Interviewer: The target is an N-acetyltransferase from Staphylococcus auricularis: MRRIKAEDNEWIMTIAQLHETQLYEQGFVSEVTSFSTGLRAEMIYRRLYYEDDLIEAVFDHDQLAGVVWGHYDDQNQTVLIEFLYVEPEYRHQHIGTQLKQNLEQWAKEQGASAITSTVKVHNTEMVRLNQHLGYDIDQYVMRKSLTTDSEPNDKE

The starting design is a 67-residue minibinder: MVMTRAELKEIFPDASDDFLDFLQRYLQKELKNVKDPEEREKITEKILKEARVFLKEYRAIFGSKYL

In silico complex, binder last:
């Protein structure tokens, strides 16, 4: 397990691309572009350099197997999990658990009173992992679509 | 189309200074080796459209405070 530093430009770009790809795949954004990944990489760099965010990664030789990114919000004494990802071929090997546990230890070292994570309801594996690790559901974000893409007529 | 900070702020009046600084640097980088005025305008318009979509979607996820 390696800590990513602000000087690791190539890894920062790789992690930014993974982050934006996961936003797209989970339905948060409509596309991934060079602009969106570039802005994400800038955010990561500034978080590592100016704000002491934690990014740790697990490698299999020179292949990234998993990554976690945590941000300490000093105002609320809370660590936000900005990103947690494990490559499909490396899943079910406890890598996600190891990354989360390491982030939790870091959060204690920061003096955080809580860790928070935003998880889509359909991401049942992440919900299950969080519950196993002692996370509780804090709130729901409820959404009503006002477009007609799924129901072009108002049948009851 | 002129790439001043004032012009970018006019296009994106609610965007943060950090976003506008990044957008300006990104435009300068993407246009660095493009000399044809028509091609420069096409690339600029594409990037401004991407920036607008990004701000809309990111604010929906994280709120406007961070952008």
């Amino acid at each position: 397990m390696r800590r990513i530093k602000a000087e690791d430009n190539e890894w920062i770009m790789t992690i930014a691309q993974l982050h934006e790809t996961q936003l797209y795949e989970q339905g948060f954004v409509s596309e991934v572009t060079s602009f969106s990944t570039g802005l994400r990489a800038e955010m990561i760099y500034r978080r590592l350099y100016y704000e002491d965010d934690l990014i740790e990664a697990v490698f299999d030789h020179d292949q990234l197997a998993g990554v976690v990114w945590g941000h300490y919000d000093d105002q609320n004494q809370t660590v936000l999990i900005e990103f947690l990802y494990v490559e499909p071929e490396y899943r079910h090997q406890h890598i996600g658990t190891q990354l989360k546990q390491n982030l939790e230890q870091w959060a204690k070292e920061q003096g955080a009173s809580a860790i928070t994570s935003t998880v889509k309801v359909h991401n049942t594996e992440m919900v299950r992992l969080n519950q196993h690790l002692g996370y509780d559901i804090d709130q729901y974000v409820m959404r009503k679509s006002l477009t007609t893409d799924s129901e072009p007529n108002d049948k009851e | 189309m002129v790439m001043t900070r004032a012009e970018l702020k006019e296009i994106f009046p609610d965007a943060s200074d950090d976003f506008l600084d990044f957008l300006q640097r990104y435009l300068q980088k993407e246009l660095k080796n493009v000399k044809d005025p028509e091609e420069r305008e096409k690339i600029t318009e594409k990037i401004l459209k991407e920036a607008r979509v990004f701000l809309k979607e990111y604010r929906a996820i994280f709120g406007s405070k961070y952008l």

Where do they meet?

Designer: The binder's second and third helices cover a mostly helical patch of the target, including Phe35, Leu39, Glu42 and Arg46, and reach the target's loop at Phe28 to Ser30. Every structure and outcome here is computed, not measured.

Interviewer: Binder Tyr26 touches target Phe35 and hydrogen-bonds to its backbone, while Glu57 touches target Val29 and hydrogen-bonds to Ser30. What does Y26I+E57H do to binding?

Designer: It is predicted to become much weaker, with no reliable pose. Lost hydrogen bonds could be responsible, but neither edit can be blamed individually.

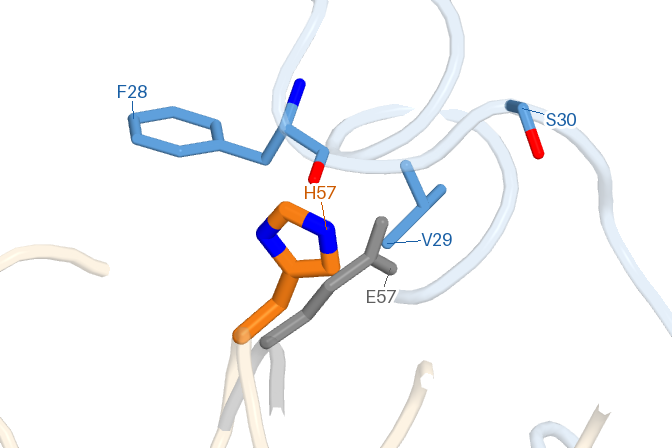
E57H near target Phe28, Val29 and Ser30, with the old side chain gray, the new one orange and target residues blue. Only one of the repeated predictions is pictured each time, with dashes for its possible hydrogen bonds; some don't hold up in repeat predictions, and the text doesn't count them.

Interviewer: Binder Ile61, in the third helix, rests against target Phe28. Could I61F cost some grip?

Designer: No, the predicted grip stays about the same, so the start remains the incumbent, our running best. The new ring still meets Phe28, as does binder Phe62, and binder Tyr58 hydrogen-bonds to target Arg40, without evident benefit.

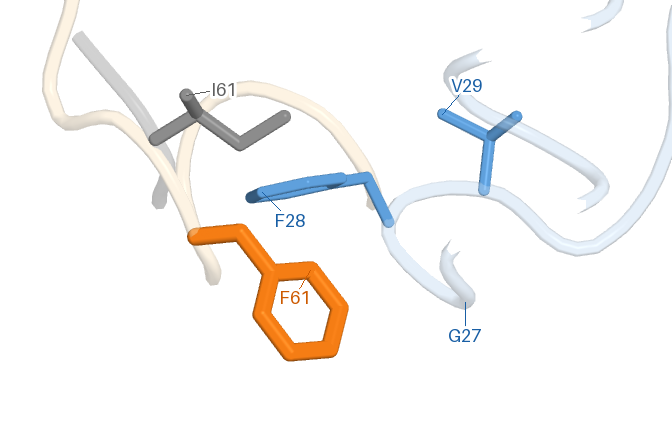
I61F beside target Gly27, Phe28 and Val29.

Interviewer: Glu50, on the same binder helix, lies against target Phe35. Is the E50Q variant a stronger or weaker candidate?

Designer: Stronger, the prediction says, and it becomes the incumbent. Gln50 only grazes target Glu31. Removing a negative charge near that acid and the greasy Phe35 may be what helps.

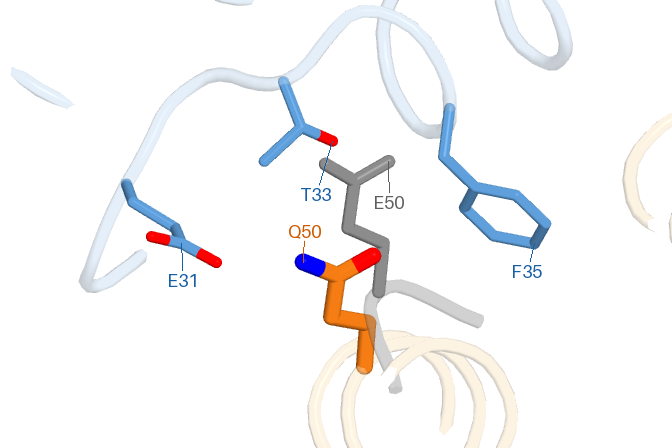
E50Q with target Glu31, Thr33 and Phe35.

Interviewer: Back to binder Ile61, against target Phe28. What follows from I61M?

Designer: Weaker predicted binding. Methionine reaches target Leu23 as well as Phe28, but binder Phe54 leaves target Phe35 and binder Tyr66 loses its hydrogen bond to target Arg40. Perhaps the flexible chain seats the helix less well than isoleucine or phenylalanine.

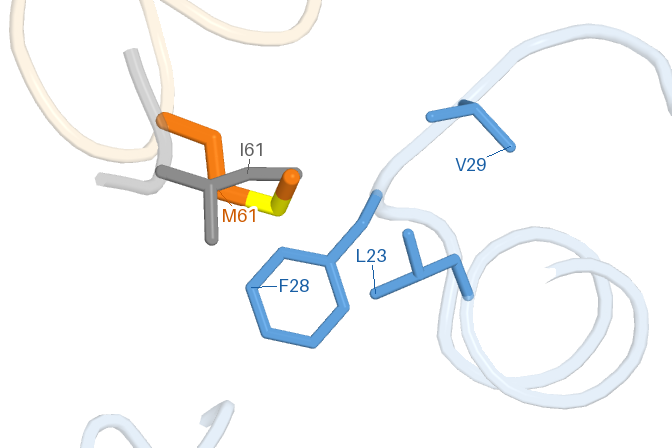
I61M with target Leu23, Phe28 and Val29.

Interviewer: In the incumbent, Tyr26 touches target Ser34 and Phe35, hydrogen-bonding to the serine. Tyr66, in the binder's tail, hydrogen-bonds to target Arg40 and touches Met43. Could Y26N+Y66W loosen the grip?

Designer: Yes, greatly, by prediction, and no dependable pose emerges. Asparagine may cover Phe35 poorly, or tryptophan may not fit; the pair leaves that open.

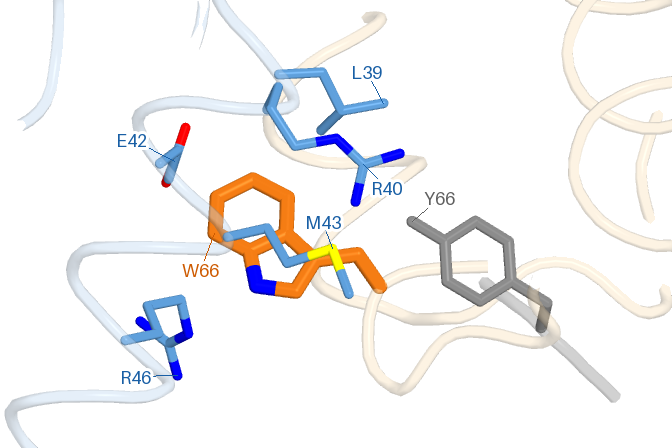
Y66W, laid onto the earlier pose, with target Leu39, Arg40, Glu42, Met43 and Arg46.

Interviewer: Binder Phe22, in the second helix, nestles against target Phe35, Gly38, Leu39 and Glu42. Stronger or weaker with F22M?

Designer: Weaker, in the model. Methionine keeps Leu39 and Glu42 but trades Phe35 and Gly38 for target Met43 and Arg46. Binder Phe19 also leaves Phe35, and Tyr26 loses its bond to target Ser34. A flat ring probably suits the space over the glycine.

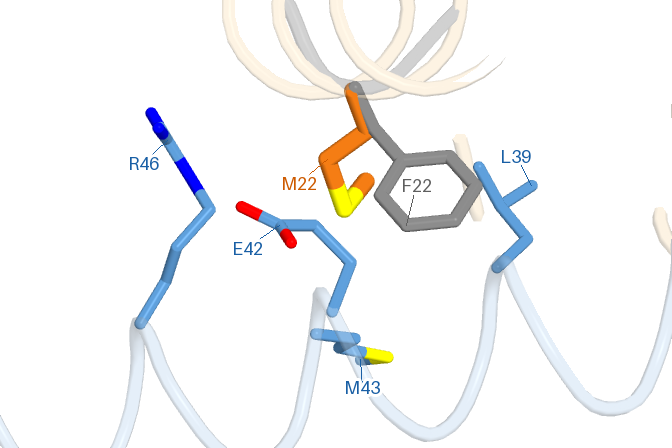
F22M, with the old binder laid onto the new pose, near target Leu39, Glu42, Met43 and Arg46.

Interviewer: Binder Phe62 brushes target His19 and Arg40, and Tyr66 contacts target Arg40 and Met43. How does F62E+Y66E affect binding?

Designer: It is predicted to weaken. The pose shifts, and neither glutamate finds a lasting partner. Nearby positive charge apparently doesn't compensate for losing the rings.

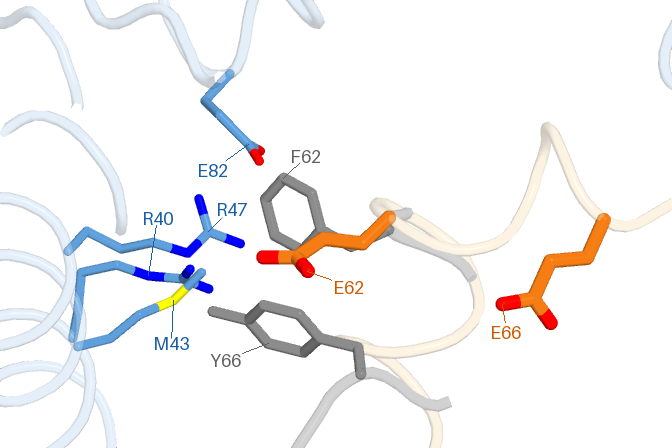
F62E+Y66E, with the old binder laid onto the new pose, near target Arg40, Met43, Arg47 and Glu82.

Interviewer: Binder Arg25, in the second helix, forms a salt bridge with target Glu42. Could R25H cost some grip?

Designer: Yes, the modelled grip loosens. Histidine, shorter and mostly neutral, holds no steady contact and presumably cannot replace the bridge. Binder Tyr66 also loses its bond to target Arg40.

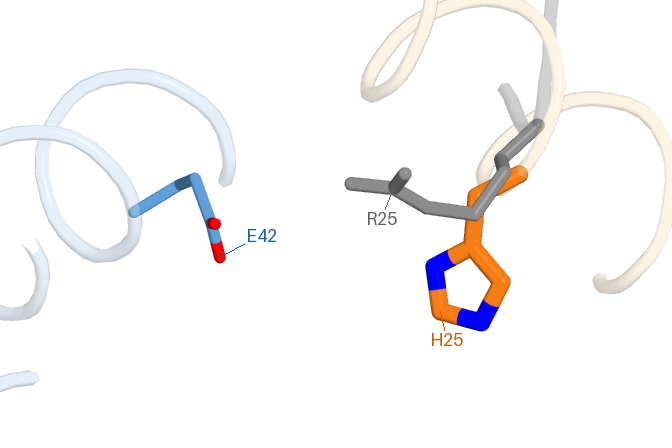
R25H opposite target Glu42.

Interviewer: Binder Tyr58, in the third helix, hydrogen-bonds to target Glu20 and touches Leu23 and Val29 there. Is Y58W stronger or weaker?

Designer: Weaker, as computed. The pose moves, tryptophan finds no stable contact, and binder Tyr66's bond to target Arg40 goes. The larger ring may not fit.

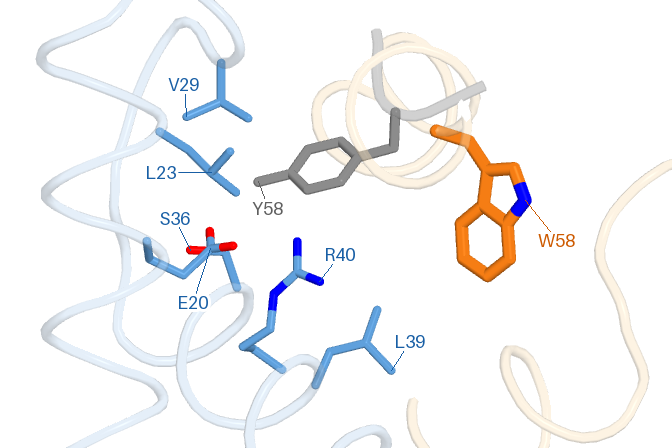
Y58W among target Glu20, Leu23, Val29, Ser36, Leu39 and Arg40.

Interviewer: Binder Glu57 lies along target Val29 and Ser30, hydrogen-bonding to the serine's side chain and backbone. What is the consequence of E57D?

Designer: Predicted binding weakens, although aspartate keeps those contacts. Elsewhere, binder Phe54 leaves target Phe35, Tyr58 trades target Glu20 for Arg40, and Arg25 nears the like-charged target Arg46. The shorter acid may pull the binder out of place to reach the loop.

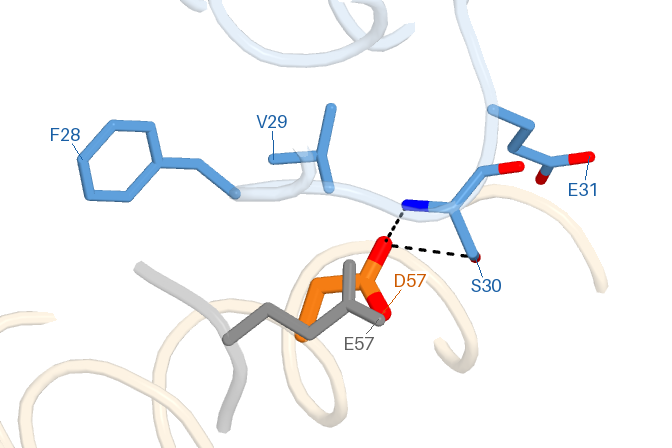
E57D beside target Phe28, Val29, Ser30 and Glu31.

Interviewer: Binder Leu23 and Tyr26 both touch target Phe35, and the tyrosine bonds to target Ser34. Could L23F+Y26R cost grip?

Designer: Yes, the predicted loss is large, leaving no trustworthy pose. Crowding or charge beside Phe35 could explain it. Isoleucine, asparagine and arginine at binder position 26 all accompany large losses, though each comes with another edit.

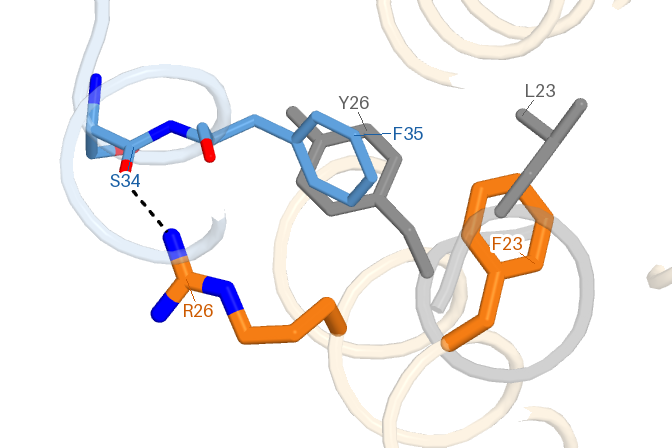
L23F+Y26R near target Ser34 and Phe35.

Interviewer: Take binder Glu57 again, bonded to target Ser30. Stronger or weaker with E57P?

Designer: Far weaker in the prediction, with no convincing pose. Proline cannot make those side-chain hydrogen bonds and probably distorts the helix.

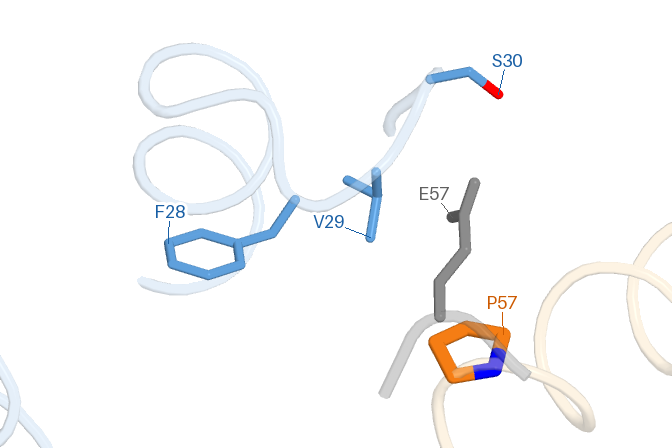
E57P near target Phe28, Val29 and Ser30.

Interviewer: And R25N, replacing the binder arginine that pairs with target Glu42? What happens to binding?

Designer: It is expected to become much weaker. Asparagine makes no lasting contact, and binder Tyr66's bond to target Arg40 disappears again. Length and positive charge both seem useful, though the contacts don't explain why this fares worse than histidine.

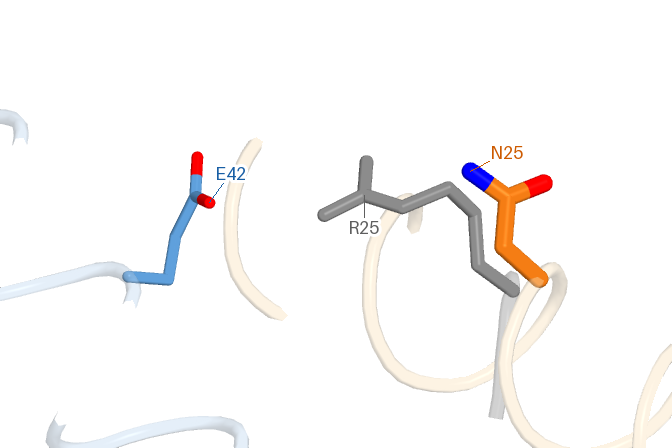
R25N opposite target Glu42.

Interviewer: Could E57F, at the binder glutamate touching target Val29 and Ser30, loosen the grip?

Designer: Yes, sharply in the model, and no pose is credible. Taken with the other replacements, this suggests the loop wants a hydrogen-bond acceptor with glutamate's reach.

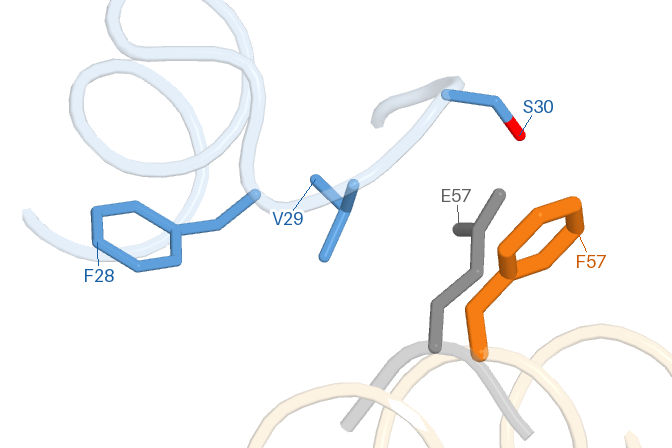
E57F near target Phe28, Val29 and Ser30.

Interviewer: Binder Asp18, early in the second helix, forms a salt bridge with target Arg46. Is D18F stronger or weaker?

Designer: Far stronger, by prediction, and it becomes the incumbent. The ring lies against target Leu39, Glu42, Met43 and Arg46. Binder Tyr58 moves from target Glu20 and Leu23 to Met43. Burying nonpolar surface, including the stems of charged side chains, probably outweighs the lost bridge.

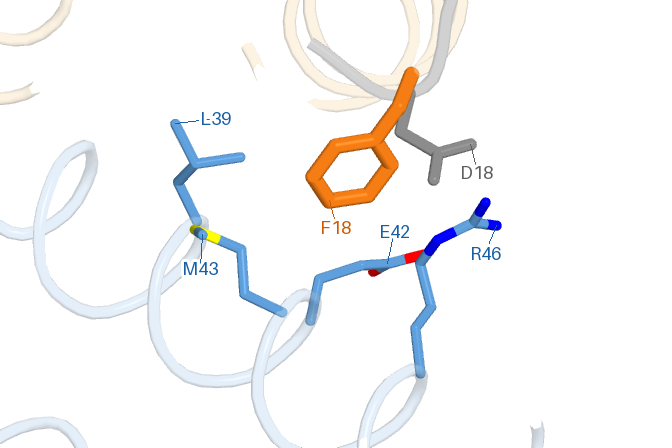
D18F with target Leu39, Glu42, Met43 and Arg46.

Interviewer: Binder Tyr26 now touches and hydrogen-bonds to target Ser34 and Phe35, while Tyr66 lies against target Arg47 and Glu51, bonding to the latter. What does Y26F+Y66F do?

Designer: Predicted binding is essentially unchanged, so the incumbent stays. Phe26 still covers Ser34 and Phe35, while Phe66 only skims Arg47. Both hydroxyls look dispensable, unless the effects cancel.

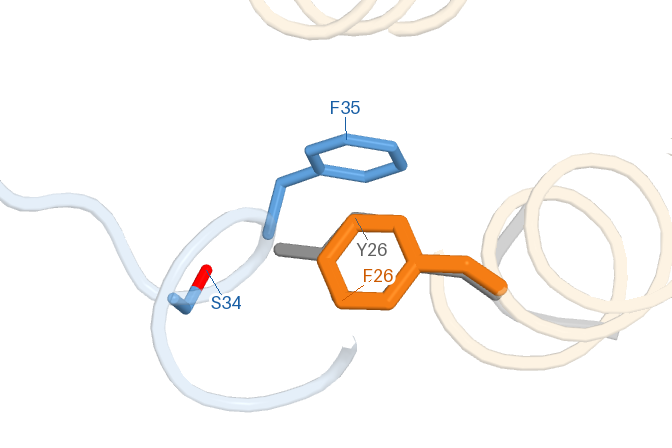
Y26F beside target Ser34 and Phe35.

Interviewer: Binder Phe22 sits against target Phe35, Gly38, Leu39 and Glu42, and Tyr26 bonds to target Ser34 and Phe35. Could F22Y+Y26F cost some grip?

Designer: No, the predicted grip tightens, giving a new incumbent. Tyr22 keeps the ring's contacts and adds hydrogen bonds to the target backbone at Phe35 and Leu39, while Phe26 stays against Ser34 and Phe35. Those new bonds plausibly help, but neither edit is tested alone.

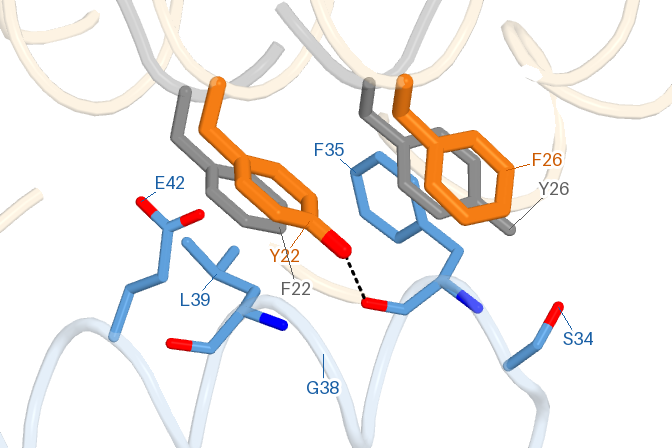
F22Y+Y26F with target Ser34, Phe35, Gly38, Leu39 and Glu42.

Interviewer: Which design is best overall?

Designer: The one carrying D18F+F22Y+Y26F+E50Q, which has a confidently modelled interface and is predicted to bind far better than the start: MVMTRAELKEIFPDASDFFLDYLQRFLQKELKNVKDPEEREKITEKILKQARVFLKEYRAIFGSKYL

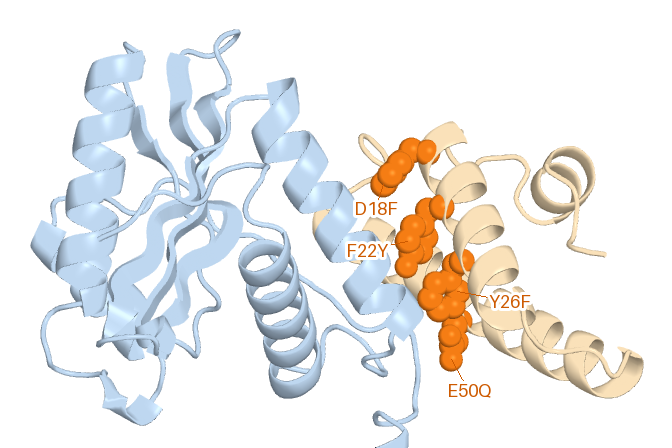
The final complex, with the target pale blue, the binder pale orange and side chains that differ from the start as orange spheres.

Interviewer: So what does this target want from a binder?

Designer: The predictions favor aromatic cover over its helical face from Phe35 to Arg46. That means binder Phe18 by target Leu39 and Met43, and rings at 22 and 26, best as tyrosine and phenylalanine together. Binder Phe19, Leu23, Ala51 and Phe54 complete the nonpolar surround of target Phe35, with neutral Gln50 alongside.

At the edges, they favor binder Arg25 for target Glu42, Glu57 for target Ser30, tyrosine over tryptophan at 58, and isoleucine or phenylalanine at 61 against target Phe28. They disfavor shortening those charged side chains, proline or rings at 57, methionine at 22 or 61, and acids at 62 and 66 together. Dropping the ring at 26 also looks risky, though that evidence comes only from paired edits.